Mutations in a nanobody designed against a putative DNA-binding protein

The target was the putative DNA-binding protein with PD1-like DNA-binding motif from Desulfomonile tiedjei.

Target sequence: MSEPFFARLPKDADLLDSITGAFKERSISKASFTVIGAVEGAVLAYYDHQERTYKSKEFSGLMEITSCSGNVSFKDGQIFVHAHIILAGHDFQCYGGHLMQGAKIFAAELHGVPIPGETPERRFDDPTGLFLWAEK

Starting nanobody, numbered sequentially along the chain: QVQLQESGGGLVQAGGSLRLSCAASGSLSKFNLLGWYRQAPGKEREFVAAITKNGRTAYADSVKGRFTISRDNAKNTVYLQMNSLKPEDTAVYYCAVEPARNLLDTYWGQGTQVTVSS

Co-folded model of the target and the binder:
């Protein structure tokens, strides 16, 4: 049974990759987590329900991570990190969405909470067009 | 958006082999993960095999040792070599590309039928 942990993620590395790496290096496949800190640049996504595909937008500049939370599970037998984030710019305007690669860490502090039990597997859900945990 | 077209399906006797191909409209070298999924009637679509941008592969337990995924970036094609086929491999096989890492969607091809007779 793995314990909850804190990790300082490395400056100048990618935020999504670093979150993923923190769980992989600890062999944790079922968890919740939060992150606060700051990034330079980001790419955020929004799922377009009509087209059934993600749309993304690039953001530039130094931004505060006011909220970042997510979960860790399996997709196709591999660790899969699903994270949403809210970023605040220099004018305190906020942008939010699904976290993608493209956010360079200035500072990031991760709190990971392993969850006991079998790791859920994402499966293709025809009604949504998304890979989701089974409803049961 | 990428368009995917599968080919190579058909009817084969148990113990036989088939090679599936998936041609893409865009460069496959840019996608993080390429894969094959399958769906039998009345079942959910399930993972079969995947290959990363770096050439690392993964397989469902039910197909390990029998199926091999590969890619040919020059031909913009991903392949699934299926050996020692069993009746339970009967399904529509879908080519898939993960458009970006850690998104919950996938771009699908139209599928190709594989039928394995006993």
């Amino acid at each position: 049974m793995s314990e909850p942990f804190f990790a300082r993620l490395p400056k100048d590395a990618d935020l999504l990759d670093s979150i993923t790496g923190a769980f992989k290096e600890r062999s944790i496949s079922k968890a919740s987590f939060t992150v606060i800190g700051a990034v330079e640049g980001a790419v955020l996504a929004y799922y377009d329900h009509q087209e059934r595909t993600y749309k993304s937008k690039e953001f530039s500049g130094l931004m505060e991570i006011t909220s970042c939370s997510g979960n860790v599970s399996f997709k196709d037998g591999q660790i899969f990190v699903h994270a949403h984030i809210i970023l605040a710019g220099h004018d305190f305007q906020c942008y939010g969405g699904h976290l993608m690669q493209g956010a360079k860490i200035f500072a990031a502090e991760l709190h990971g909470v392993p969850i006991p039990g079998e790791t859920p597997e994402r499966r293709f859900d025809d009604p949504t067009g998304l890979f989701l945990w089974a409803e049961k | 958006q990428v368009q995917l077209q599968e080919s190579g399906g058909g009817l084969v006797q148990a113990g036989g082999s088939l090679r599936l191909s998936c041609a893409a409209s865009g460069s496959l070298s840019k996608f993080n993960l390429l894969g094959w999924y399958r769906q039998a009637p009345g079942k959910e679509r399930e993972f079969v095999a995947a290959i990363t941008k770096n050439g690392r592969t993964a397989y469902a337990d039910s197909v390990k040792g029998r199926f091999t995924i590969s890619r040919d970036n020059a031909k913009n094609t991903v392949y699934l070599q299926m050996n020692s086929l069993k009746p339970e491999d009967t399904a529509v096989y879908y080519c898939a590309v993960e458009p970006a890492r850690n998104l919950l969607d996938t771009y699908w091809g139209q599928g190709t039928q594989v039928t394995v007779s006993s």

All structures and binding changes here were predicted by computation, not measured at the bench.

1. The first mutation was R56K, in CDR2 of the starting nanobody, which had no reliable placement on the target. The variant was a better predicted binder and became the running best. It settled into a defined pose, yet K56 made no lasting contact with the target, so the contacts did not explain the gain.

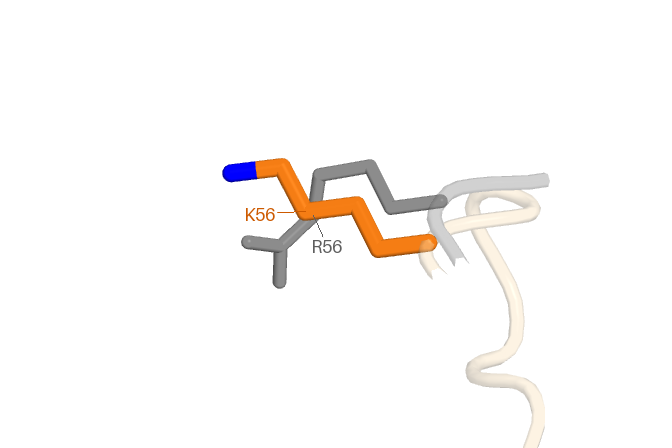
R56K is shown with the old side chain gray and the new one orange; target residues, blue in close-ups, are too distant to appear here. Throughout, dashed lines are the polar contacts of just the one model drawn; the text counts only contacts that most of the models share.

2. N102Y changed a CDR3 asparagine that lay against target L16, hydrogen-bonded to the backbone of target V81, and bonded through its own backbone to target H98. The calculation strongly disfavored it. No dependable pose remained, perhaps because a long aromatic side chain could not stand in for a short amide so near the target backbone.

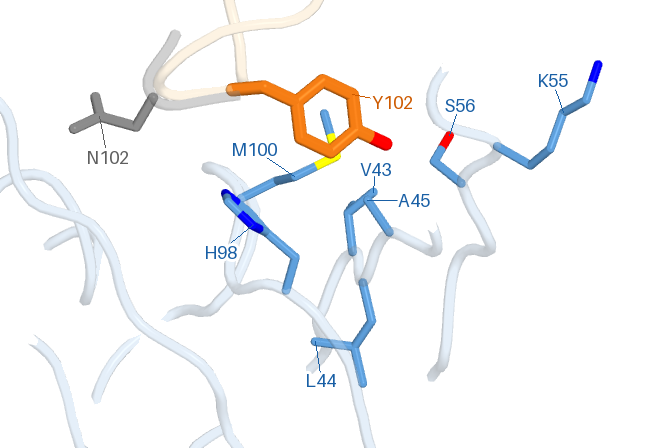
N102Y is laid onto the earlier design's pose, near target A45, S56, H98 and M100.

3. D105I replaced a CDR3 aspartate that rested on target Y54 and hydrogen-bonded to its backbone. This variant scored below the running best, and its placement was uncertain. Isoleucine's side chain cannot form hydrogen bonds, and the exposed backbone of this target strand probably suited a polar neighbor better.

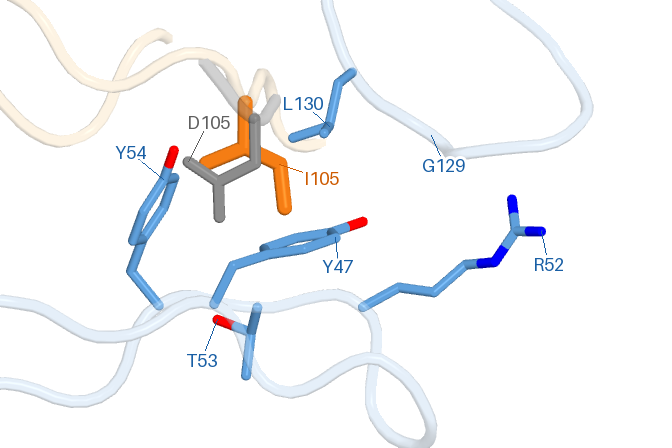
D105I is shown with target Y47, R52, T53 and Y54.

4. E98Y put tyrosine in place of the CDR3 glutamate that formed a salt bridge with target K75. It was computed to be highly unfavorable, and the nanobody no longer had a clear pose. The lost charge, the added bulk or both may have been responsible.

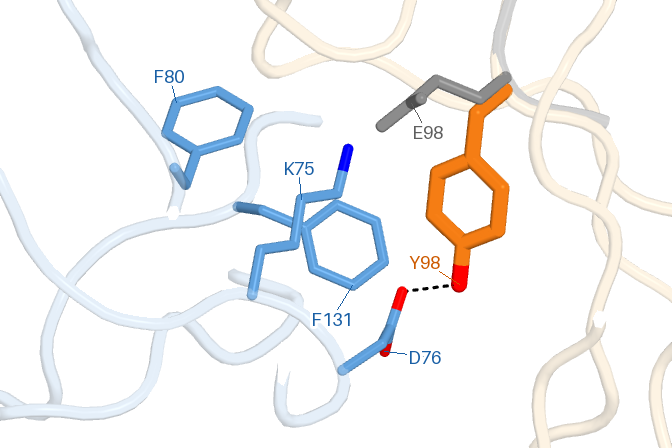
E98Y appears beside target K75, D76, F80 and F131.

5. R101K and N102R came together in CDR3. Binder R101 had formed a salt bridge with target D17 while lying near the like-charged target K24, and binder N102 had contacted target L16, V81 and H98. The pair made a much poorer predicted binder, with no trustworthy pose. Lysine kept the positive charge, so the long arginine at 102 was the likelier cause, though neither mutation was tested alone.

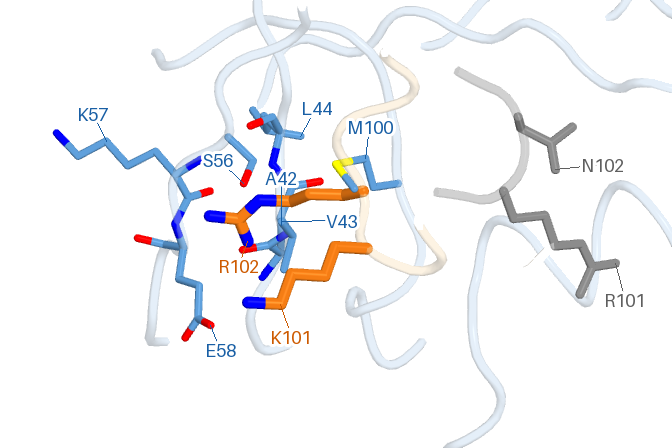
R101K and N102R are laid onto the earlier design's pose, near target V43, S56, E58 and M100.

6. The next CDR3 variant combined L103Y and T106P. The leucine had nestled among target Y54, H98 and M100, and the threonine had leaned on target F131. It scored far below the running best and could not be placed reliably. Tyrosine may have crowded the leucine's site, or proline may have distorted the loop.

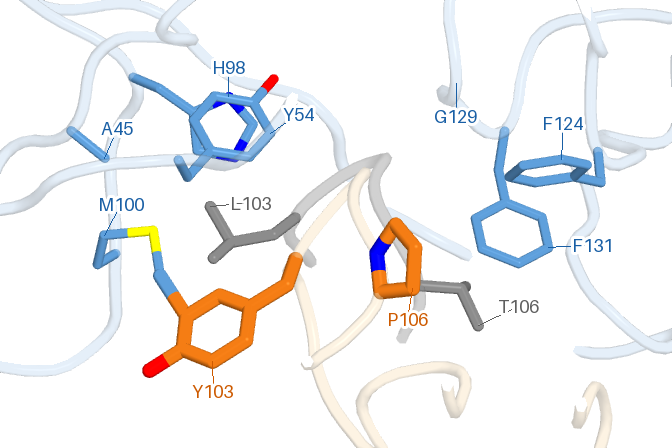
L103Y and T106P are shown with target Y54, H98, M100 and F131.

7. A58N changed a CDR2 alanine that grazed target D76, while D105N changed the aspartate that lay on target Y54 and bonded to its backbone. The calculation favored this variant, and both mutations were carried forward. Binder N58 now hydrogen-bonded to the backbone of target D76, and binder N105 stayed against target Y54 without the old hydrogen bond. The gain could have come from the new CDR2 bond or from removing a charge at the interface.

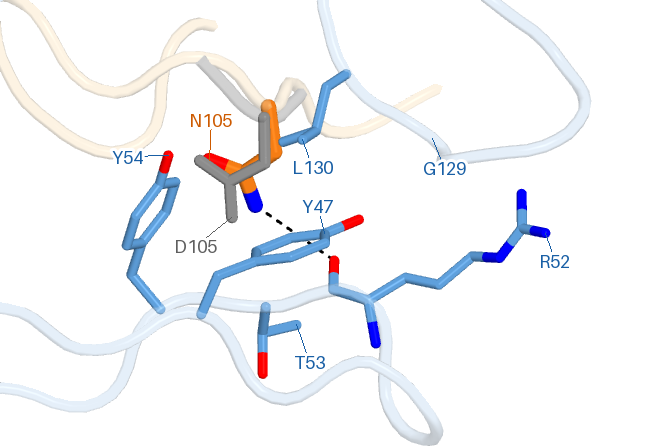
D105N is shown among target Y47, R52, T53 and Y54.

8. L33G removed a CDR1 side chain that only brushed target D76. The variant scored above the running best and took its place. G33 had no persistent target contact, so no new interaction explained the result. Possibly it helped to clear a hydrophobic group from beside a charged target loop.

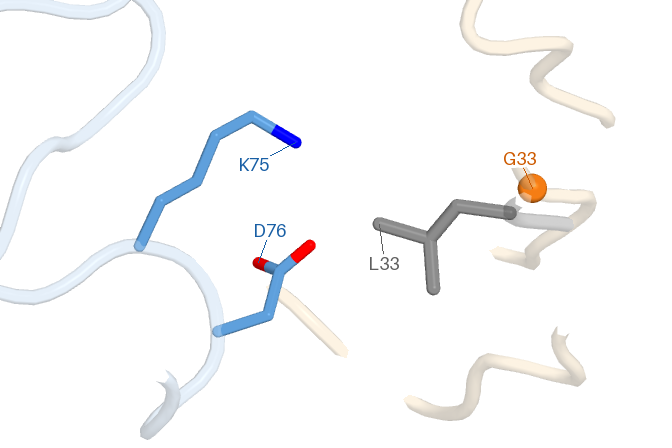
L33G appears with target K75 and D76.

9. R101Q exchanged the arginine that paired with target D17 for a neutral amide. It was heavily disfavored by the calculation. The nanobody adopted a different pose, in which the new glutamine's backbone bonded to target H98. The residue also lay against target M100 and target Q101, hydrogen-bonding to the latter's side chain and backbone. These contacts may have come at the price of a poorer overall fit, so the lost salt bridge was not necessarily the cause.

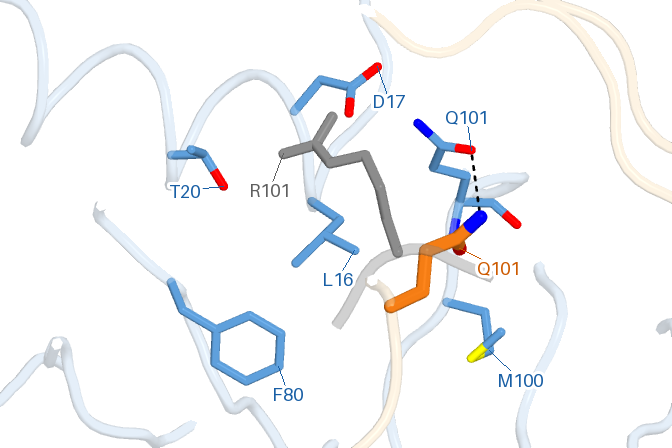
The binder's R101Q is shown with target L16, D17, M100 and Q101.

10. L103I and T106G altered the leucine that sat against target Y54, H98 and M100 and the threonine that by now only skimmed target F131. The result was a far poorer predicted binder. I103 kept target Y54 and M100 but lost H98, and G106 made only glancing contact with target F124, G129 and F131. Binder N102 traded its bond to the target V81 backbone for bonds to target H98 and the L99 backbone, while binder N105 gained one to the target R52 backbone. Either mutation might have shifted the loop out of its preferred seating.

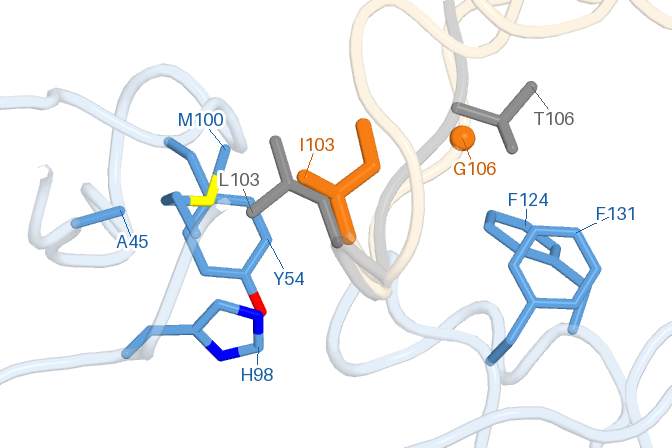
L103I and T106G are drawn with target Y54, H98, M100, F124 and F131.

11. N102H was paired with L104S. Binder N102 had engaged target L16, V81 and H98. Binder L104 had sat among target Y54, F80, H82 and L130, with a backbone-to-backbone hydrogen bond to target F131. The combination was computed to be very unfavorable, and no clear pose emerged. Serine probably left a largely hydrophobic site unfilled, although the histidine ring may also have fitted badly.

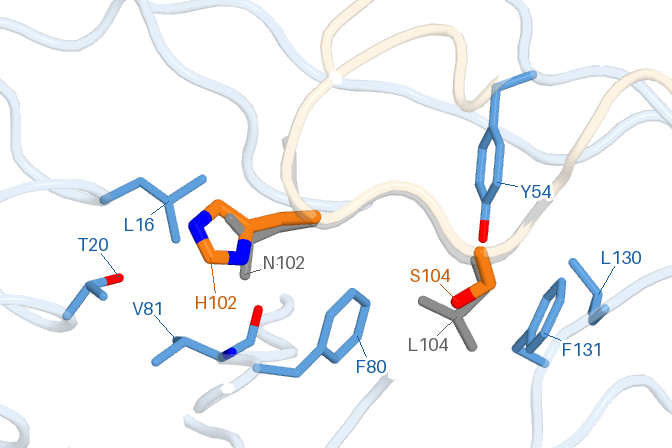
N102H and L104S are shown with target L16, Y54, F80, V81 and L130.

12. L103P introduced proline where leucine had touched target Y54, H98 and M100. It scored well below the running best, without a dependable pose. Proline has less reach than leucine and restricts the backbone, and either property could have unseated this stretch of CDR3.

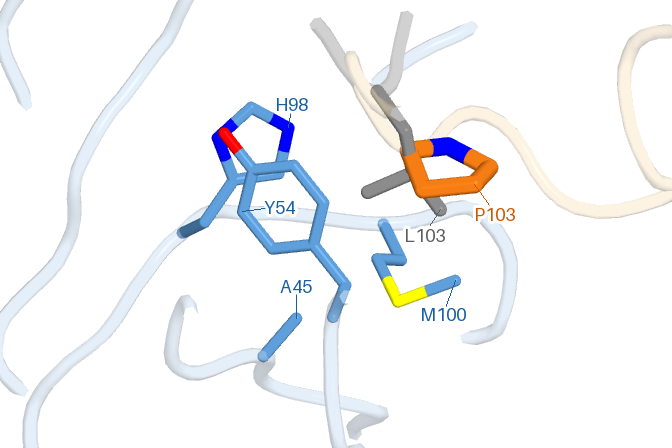
L103P appears among target A45, Y54, H98 and M100.

13. L104W and N105F placed aromatic rings side by side, where the leucine had contacted target Y54, F80, H82, L130 and F131 and the asparagine had rested on target Y54. The calculation disfavored the pair by a wide margin. W104 retained the leucine's contacts, reached target L132 and hydrogen-bonded to target Y54, while F105 spread over target Y47, R52, T53 and Y54. The broader contact did not explain the loss, though the rings may have been too bulky to sit comfortably.

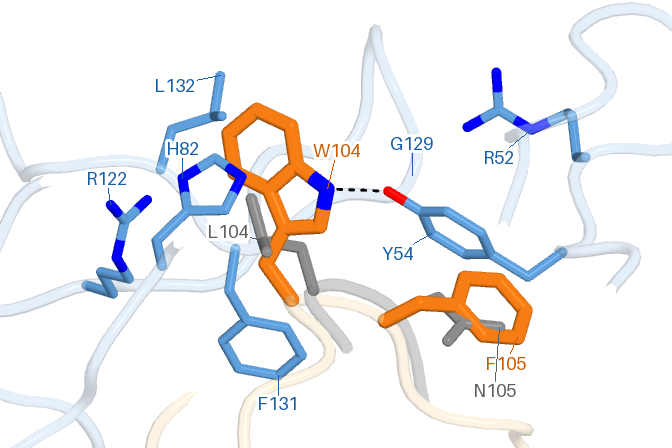
L104W and N105F are shown with target R52, Y54, H82, F131 and L132.

14. E98G and N105L changed the glutamate, now only in marginal contact with target K75, and the asparagine on target Y54. This was a much poorer predicted binder whose position on the target was unresolved. Glycine may have loosened the base of CDR3, and leucine at 105 may have shared the drawback of the earlier isoleucine.

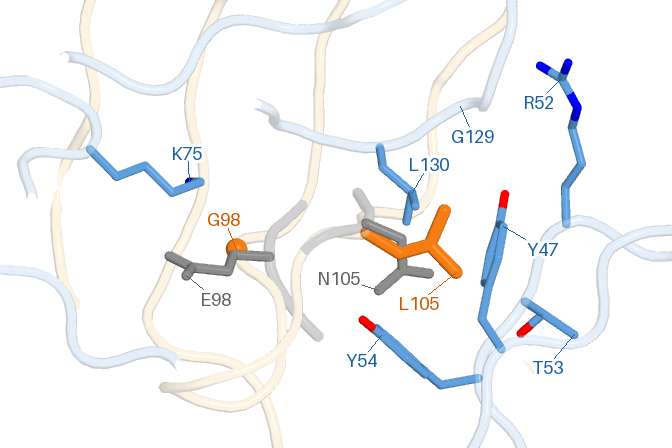
E98G and N105L are drawn with target R52, T53, Y54 and K75.

15. T52N changed a CDR2 threonine with no stable target contact, and R101G removed the arginine that paired with target D17. The variant was computed to be favorable and became the running best. Binder N52 still made no regular contact, but the backbone of G101 hydrogen-bonded to target H98 and Q101. New packing appeared between binder Y37 and target D76, binder N102 and target F80, and binder T106 and target F131. The salt bridge was evidently dispensable. Glycine plausibly let the loop settle closer, though its effect was not separated from that of T52N.

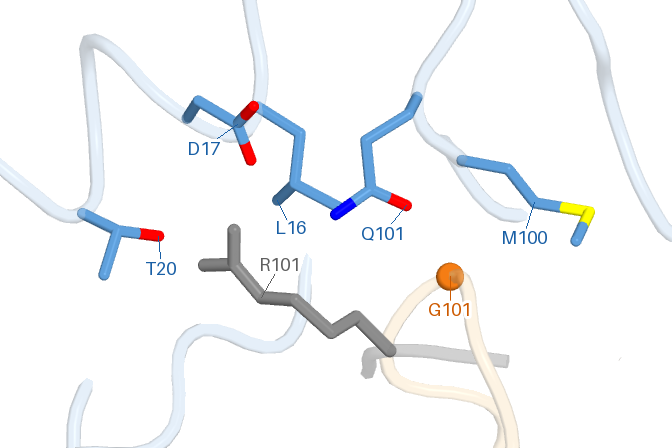
The binder's R101G is shown with target L16, D17, M100 and Q101.

16. L103P was tried on this new background, where the leucine still lay against target Y54, H98 and M100. It was strongly disfavored by the calculation. A pose was retained this time, but proline reached only target Y54. Binder N58 lost its hold on target Q78, while binder R45 met target F124 and binder N105 met target Y47. Those additions apparently could not replace the leucine's packing.

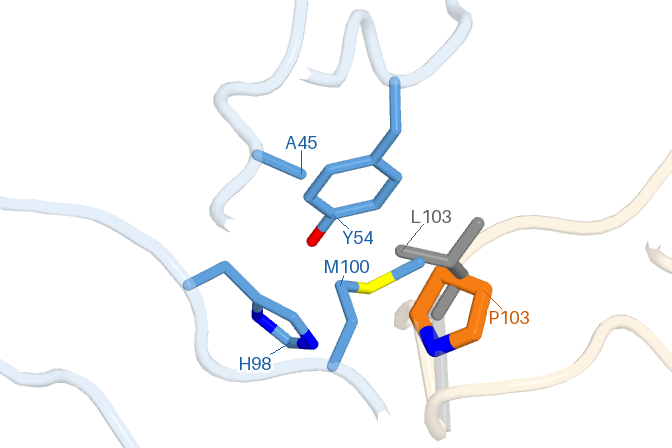
L103P is drawn with target A45, Y54, H98 and M100.

17. N105F, now on its own, replaced the asparagine resting on target Y54. The variant scored far below the running best. F105 lay against target T53 and Y54, and binder L104 gained contact with target R122, as did binder R45 with target F124. Binder Y37, however, lost its packing against target D76. Together with the isoleucine and leucine variants, this suggested that position 105 suited a small polar residue better than a hydrophobic one.

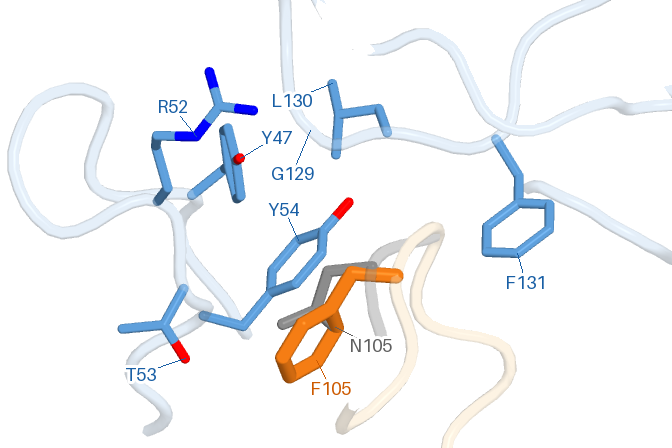
N105F appears with target Y47, R52, T53 and Y54.

18. Y107E put glutamate in place of a CDR3 tyrosine that leaned on target T53. It was computed to be highly unfavorable, leaving no reliable pose. A flexible, charged side chain probably could not supply the flat surface that the ring had offered to the target strand.

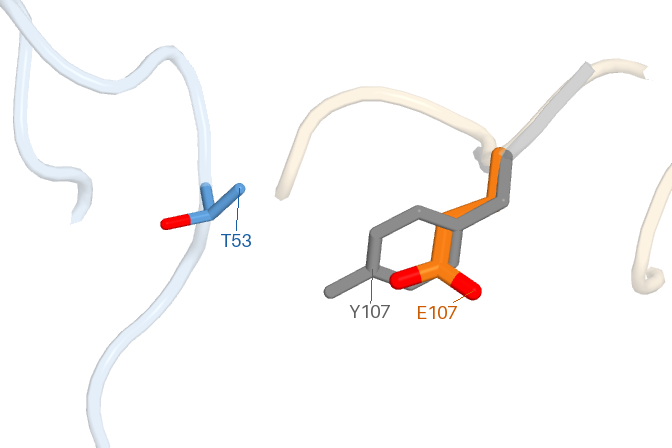
Y107E is laid onto the earlier design's pose, beside target T53.

The best design overall was variant 15, which carried L33G, T52N, R56K, A58N, R101G and D105N. It was a far better predicted binder than the starting nanobody, and its interface was modelled with confidence.

Final sequence: QVQLQESGGGLVQAGGSLRLSCAASGSLSKFNGLGWYRQAPGKEREFVAAINKNGKTNYADSVKGRFTISRDNAKNTVYLQMNSLKPEDTAVYYCAVEPAGNLLNTYWGQGTQVTVSS

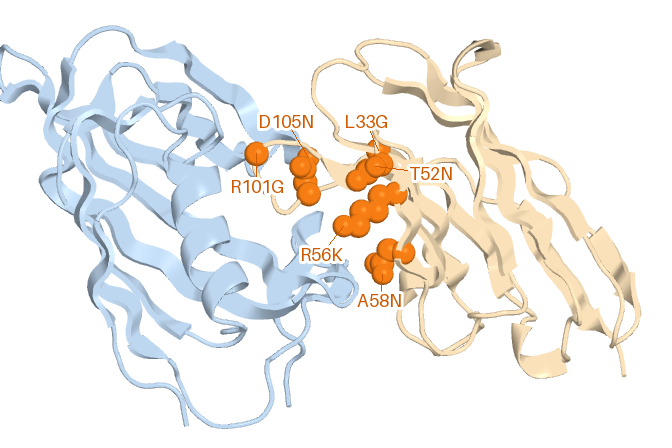
The whole final complex is shown with the target pale blue, the binder pale orange and the side chains that differ from the start as orange spheres.

The predictions favored an interface carried by binder CDR3, especially positions 102 to 104. At 102 they preferred asparagine, whose short amide bonded to the target V81 backbone while lying against target L16 and F80. At 103 and 104 they preferred leucines, the first against target Y54, H98 and M100, and the second against target F80, H82 and L130, with its backbone bonded to target F131.

Around this core, the favored design had glycine at 101, with its backbone bonded to target H98 and Q101, a small polar residue at 105 on target Y54, threonine at 106 on target F131, and tyrosine at 107 on target T53. Binder N58 added hydrogen bonds to target D76 and Q78. The evidence for N58, G101, L104 and T106 came only from paired mutations. Lysine at 56 and glycine at 33 each helped without lasting contact, and binder E98 was never profitably replaced, although it ended near the like-charged target D76. The framework, left untested, also took part: binder Y37 and F47 met target D76, binder E44 formed a salt bridge with target R123, and binder W108 lay on target F124 and F131.

The calculations argued against larger residues at binder position 102, proline at 103, hydrophobic residues at 105, tyrosine at 98, glutamine at 101 and glutamate at 107. Every variant that replaced either central leucine was disfavored, even when it gained contacts. Overall, they favored a compact CDR3 with leucines on the hydrophobic patches and small residues beside the target's backbone.